A methionine sits on a helix of this target, a RimJ/RimL family protein N-acetyltransferase from Eubacteriales, with a phenylalanine beside it and glutamates nearby. The binder is an 81-residue minibinder.

Target sequence: MKLEKFSDKDKGLYKELVFNEEAMKMNLGRAFTKEEAEMFFQAVLEQNAEEGVLGFYKVCVSDSGEDEFIGMGALNDNEEFGAVEIEYMLLPKFWNRGLGTELAKILIAMSKDSGYERVVAITDPDNTYSKKILAKEGFSLAKEYVNDDGEPAELYMM

Starting binder: MSDEEIKERLKKMDGGAFLFFRVFLSSDDVEVEREGEIVRFRRKLNDEYTFEAEYDARTRKPRHVAITADGERIQLVGMRR

All structures here, and every verdict on whether binding rises, falls or holds, come from computation rather than measurement.

At the start, the binder's second helix rests against target M39, F40 and A43, while the loop before it reaches target Y145, N147 and D148. Each candidate makes two edits to the reference, the best binder so far, and is compared with it.

## Arginine 22 and isoleucine 67

What happens with R22N in the second helix and I67L in the fourth strand?

Result: Predicted affinity is lower. Binder N22, like the arginine, only grazes target N76, and L67 still meets target M39. The binder shifts, however, and its D14 loses target Y145 and N147, a possible source of the penalty.

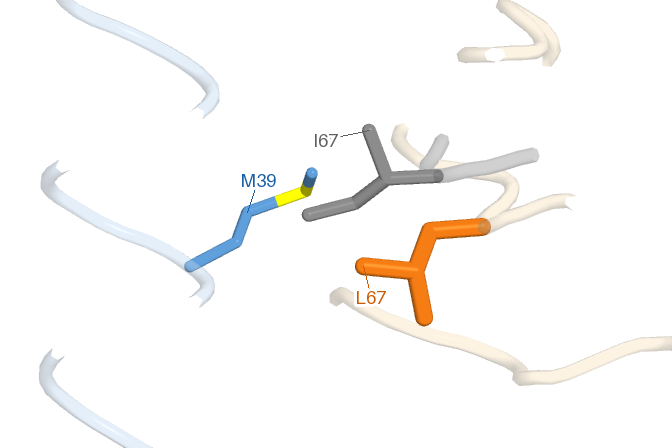
I67L beside target M39, with the old side chain gray, the new one orange and target residues blue. Dashes in these pictures mark polar contacts in a single prediction; the description keeps to bonds found in a majority of the models.

## Aspartate 14 and glycine 16

How does the loop before the second helix take D14E and G16P?

Result: The pair is predicted to be harmless, with no clear gain. The longer E14 keeps hydrogen bonds to target Y145 and D148. P16 reaches target L28, while binder R9 loses its salt bridge to target D148. The reference stays.

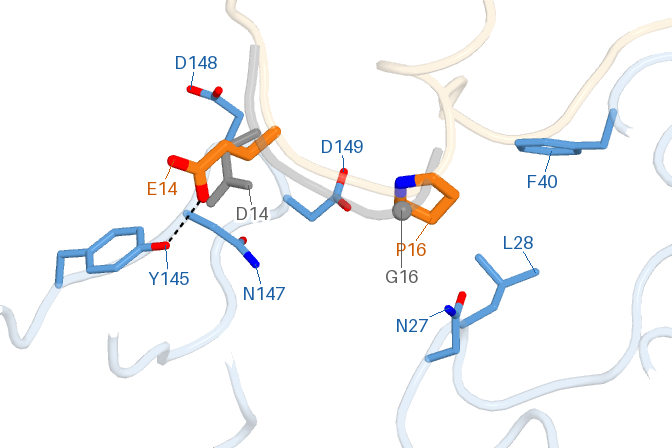
D14E and G16P with target N27, L28, F40, Y145, N147, D148 and D149.

## Rings at 22 and 67

What if these positions receive rings, through R22H and I67F?

Result: This is predicted to weaken binding. H22 settles against target N76, and F67 touches target F40 as well as M39. Yet the binder again moves, and its D14 again loses target Y145 and N147. The added contacts apparently do not compensate.

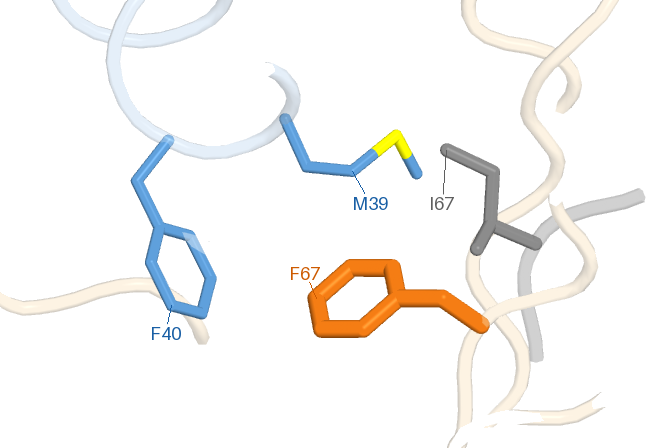
I67F with target M39 and F40.

## Leucine 19 and arginine 81

What follows from L19M in the second helix and R81H at the binder's tail?

Result: Predicted affinity is about the same, so neither edit is kept. Binder L19 touches target F40, A43 and F56, whereas methionine keeps only F56. H81 gives up the arginine's contact with target D149. Binder A17, F20 and L76 pick up contacts with target F40 or A43, perhaps offsetting the losses.

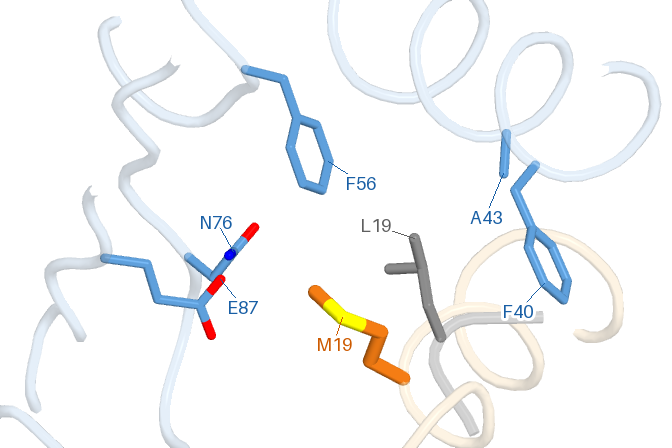
L19M with target F40, A43, F56, N76 and E87.

## Phenylalanine 20 and arginine 60

How do F20M in the second helix and R60L in the fourth strand fare?

Result: They are computed to be unfavorable. In the reference, binder F20 lies against target M39 and F40, and R60 has no lasting target contact. The candidate cannot be placed reliably, so its contacts offer no explanation.

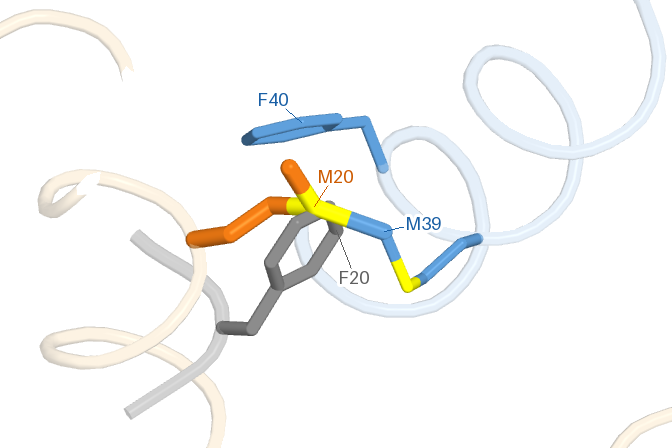
F20M with target M39 and F40.

## Aspartate 14 and valine 23

What comes of reversing a loop charge with D14K, alongside V23M in the second helix?

Result: The pair is predicted to diminish binding sharply, and no dependable complex emerges. Lysine cannot accept a hydrogen bond from target Y145 as aspartate can. Methionine may also crowd target A43 and E46, where the valine sits. Either could be responsible.

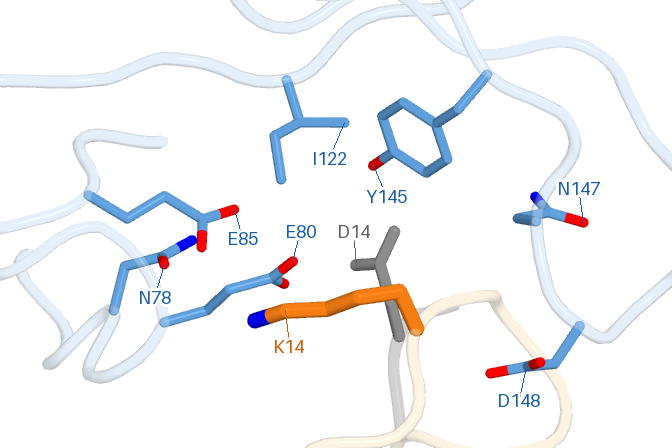
D14K with target N78, E80, E85, I122, Y145, N147 and D148.

## Leucine 19 and leucine 45

What is the effect of L19I in the second helix with L45E in the second strand?

Result: Predicted affinity is much lower, and the binding position is uncertain. Isoleucine branches nearer the backbone and may fit target F40, A43 and F56 less well. L45E puts a charge where leucine brushes the nonpolar target M39, which could also be costly.

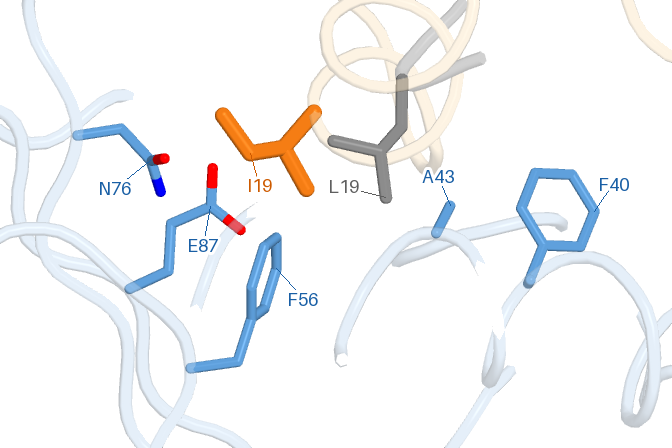
L19I with target F40, A43, F56, N76 and E87.

## Aspartate 14 and phenylalanine 20

What does D14E do when paired with F20L?

Result: Together they are predicted to strengthen binding greatly, and this candidate becomes the reference. E14 preserves hydrogen bonds to target Y145 and D148, and L20 keeps target M39 and F40. Binder Y49, F51 and V77 gain target E35, M39 and F40, respectively. The smaller leucine may let the strands settle closer, although F20L is never tested alone.

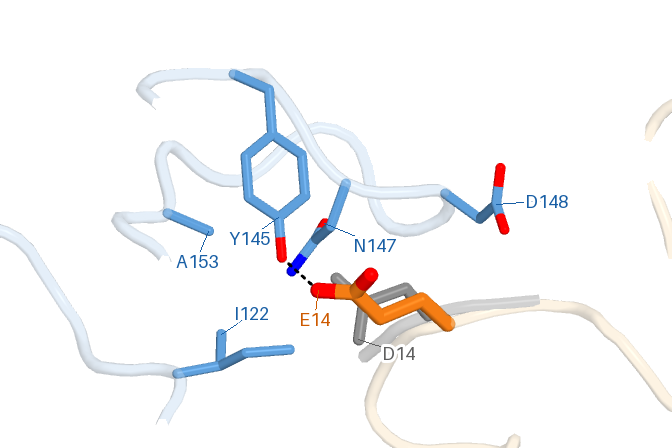
D14E with target I122, Y145, N147, D148 and A153.

## Methionine 13 and isoleucine 74

Where do M13I in the loop and I74D in the fifth strand lead?

Result: They are predicted to be very harmful. I13 still touches target D148, but D74 replaces a snug contact with target E35 by a negative charge close to that glutamate. Binder Y49 and A66 also lose target M39. Repulsion is a plausible cause.

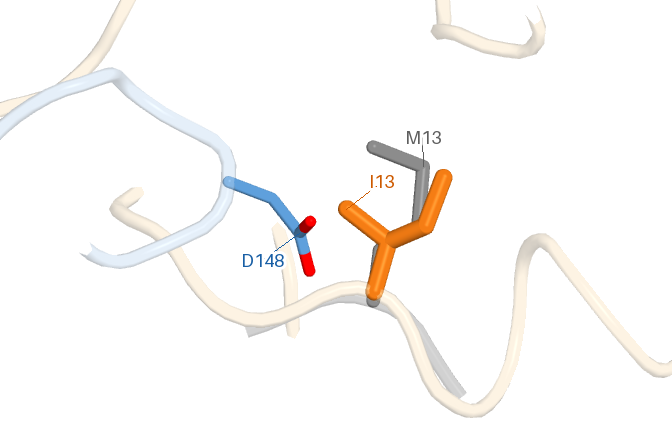
M13I beside target D148.

## Glutamate 14 and leucine 76

What if two loop residues trade polarity, through E14I and L76Q?

Result: This is computed to be strongly unfavorable, with no trustworthy placement. Isoleucine cannot make the glutamate's hydrogen bond to target Y145. Glutamine brings a polar group to where leucine lies against target E35, E36 and M39. Both changes may contribute.

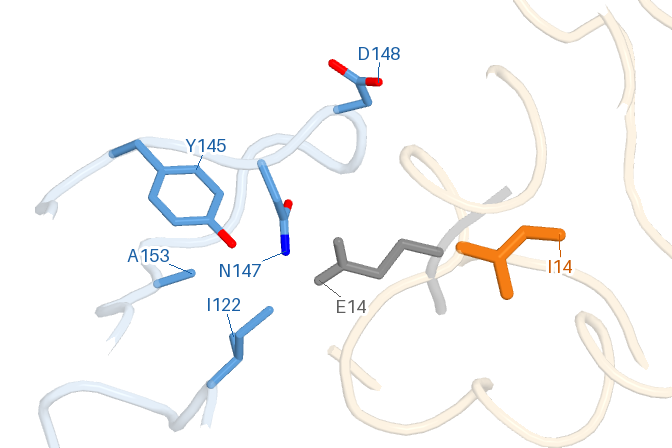
E14I with target I122, Y145, N147, D148 and A153.

## Valine 65 and glycine 78

How does the binder respond to V65H in the fourth strand and G78H in the tail loop?

Result: The edits are predicted to boost binding, and both enter the reference. The old residues only skim target M39 and D149, respectively, and neither histidine holds a consistent target contact here. Binder R81 gains target G150 while F51 loses target M39. These contacts do not explain the gain.

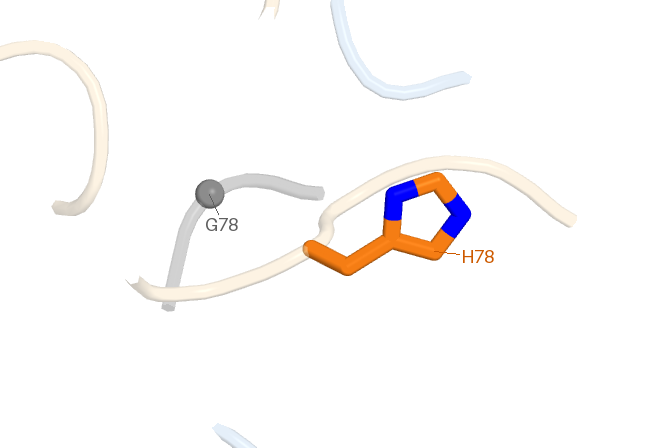
G78H, with the old binder overlaid on the new pose and no target residue near enough to draw.

## Glutamine 75 and leucine 76

What do Q75E in the fifth strand and the adjacent L76V bring?

Result: Predicted affinity is lower. V76 keeps target M39 and adds F40 but loses E35 and E36, and the binder shifts. Position 75, previously free of steady contact, now brings an acid to the fringe of target E36, which may be unwelcome.

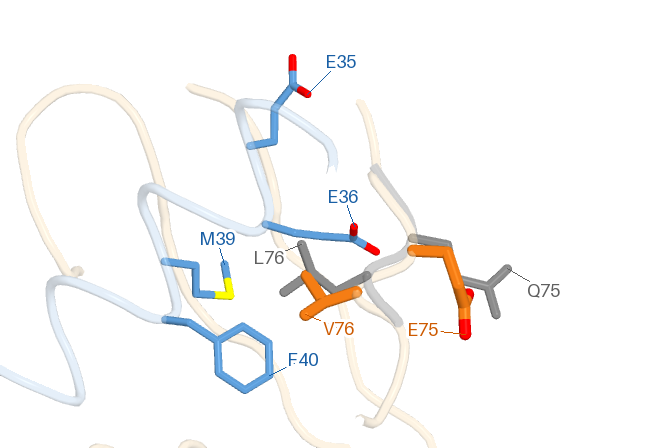
L76V and Q75E with target E35, E36, M39 and F40.

## Phenylalanine 21 and leucine 76

And what if L76V comes with F21R in the second helix?

Result: This pair is predicted to be helpful and is carried forward. V76 retains target E36 and M39. Binder G16 gains a backbone hydrogen bond to target D149, and F51 regains target M39. Position 21 has no steady target contact before or after, though arginine may suit this acidic site from a distance. Since L76V appears in both a loss and a gain, its partner edit seems to matter.

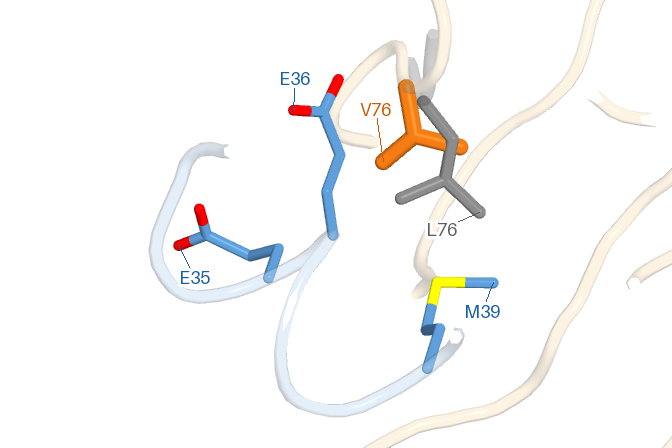
L76V with target E35, E36 and M39.

## Leucine 20 and phenylalanine 24

What happens when the second helix takes L20F and F24I?

Result: The swap is predicted to weaken binding severely. F20 adds target A43 to M39 and F40, but binder L19 loses target A43 and V77 loses target F40. I24 keeps only target A43, whereas the ring also reaches Q42 and E46. The helix seems better served by leucine at 20 and the ring at 24.

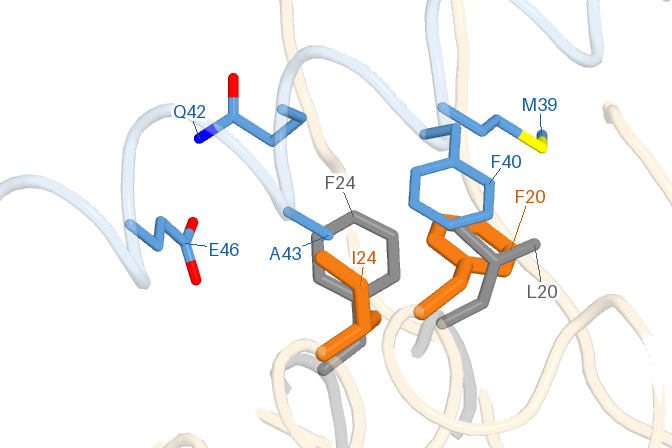
L20F and F24I with target M39, F40, Q42, A43 and E46.

## Valines 23 and 77

What does trimming a helix and a loop side chain with V23A and V77A do?

Result: Predicted affinity is essentially unchanged, and the reference stands. A23 keeps target A43 but loses E46. A77 still touches target F40 and retains its hydrogen bond to target E36, which uses the backbone and so needs no particular side chain.

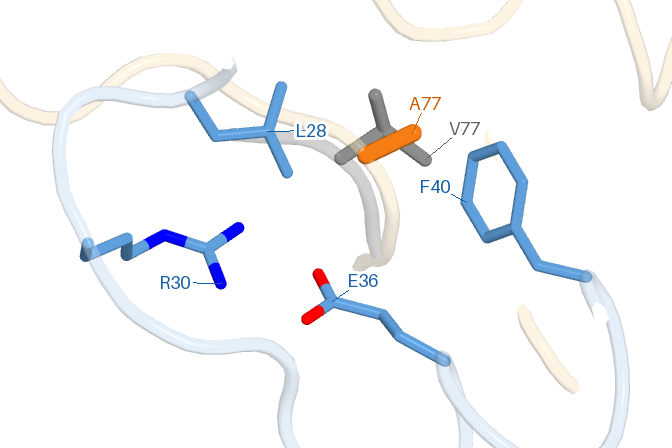
V77A with target L28, R30, E36 and F40.

## Methionine 13 and glutamate 14

How do the neighboring loop edits M13I and E14L fare?

Result: They are predicted to diminish binding greatly, and the complex cannot be modelled with confidence. Both original residues touch target D148, and E14 hydrogen-bonds to target Y145, which leucine's side chain cannot do. Losing the acid is a likely cause, but M13I also appears in an earlier large loss.

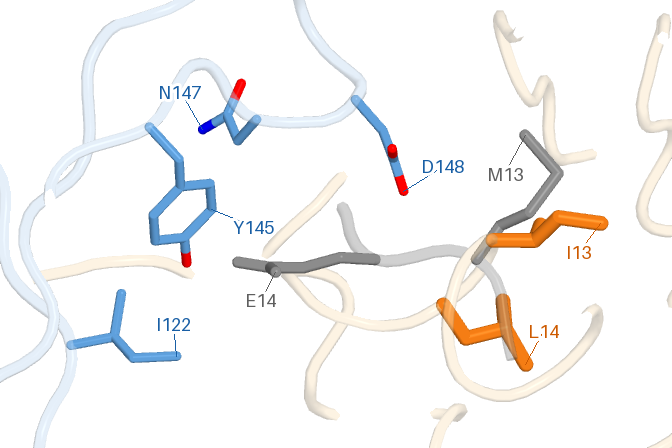
E14L and M13I with target I122, Y145, N147 and D148.

## What the target favors

The best design comes from the F21R and L76V candidate and also carries D14E, F20L, V65H and G78H. Its interface is modelled confidently, and its predicted affinity is far higher than the starting binder's.

Final binder: MSDEEIKERLKKMEGGAFLLRRVFLSSDDVEVEREGEIVRFRRKLNDEYTFEAEYDARTRKPRHHAITADGERIQVVHMRR

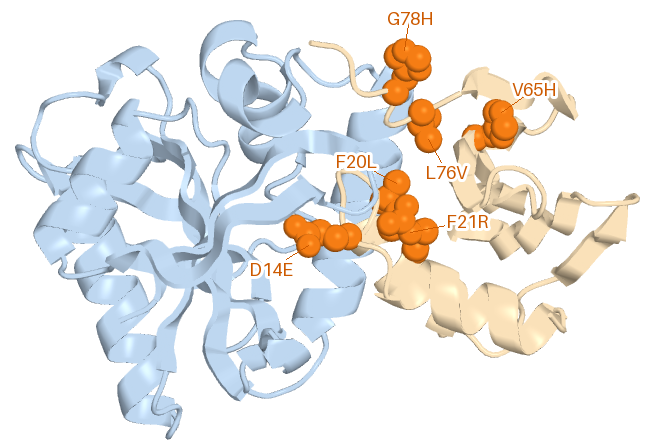
The final complex, with the target pale blue, the binder pale orange and side chains that differ from the start as orange spheres.

The predictions favor an acid at binder position 14, hydrogen-bonded to target Y145. Every candidate with lysine, isoleucine or leucine there fares much worse, though each carries a second edit.

They also favor a nonpolar face on the second helix: leucine or methionine at 19 against target F56, leucine at 20 against target M39 and F40, a small residue at 23, and phenylalanine at 24 across target Q42, A43 and E46. Binder L45, F51, A66 and V76 complete the cover around target M39. At the rim, binder R22, R43 and R81 form salt bridges with target E79, E46 and E151, respectively.

The predictions argue against acids at binder 74 and 75, near target E35 and E36, against polar replacements at 45 and 76, and against edits that pull position 14 away from target Y145.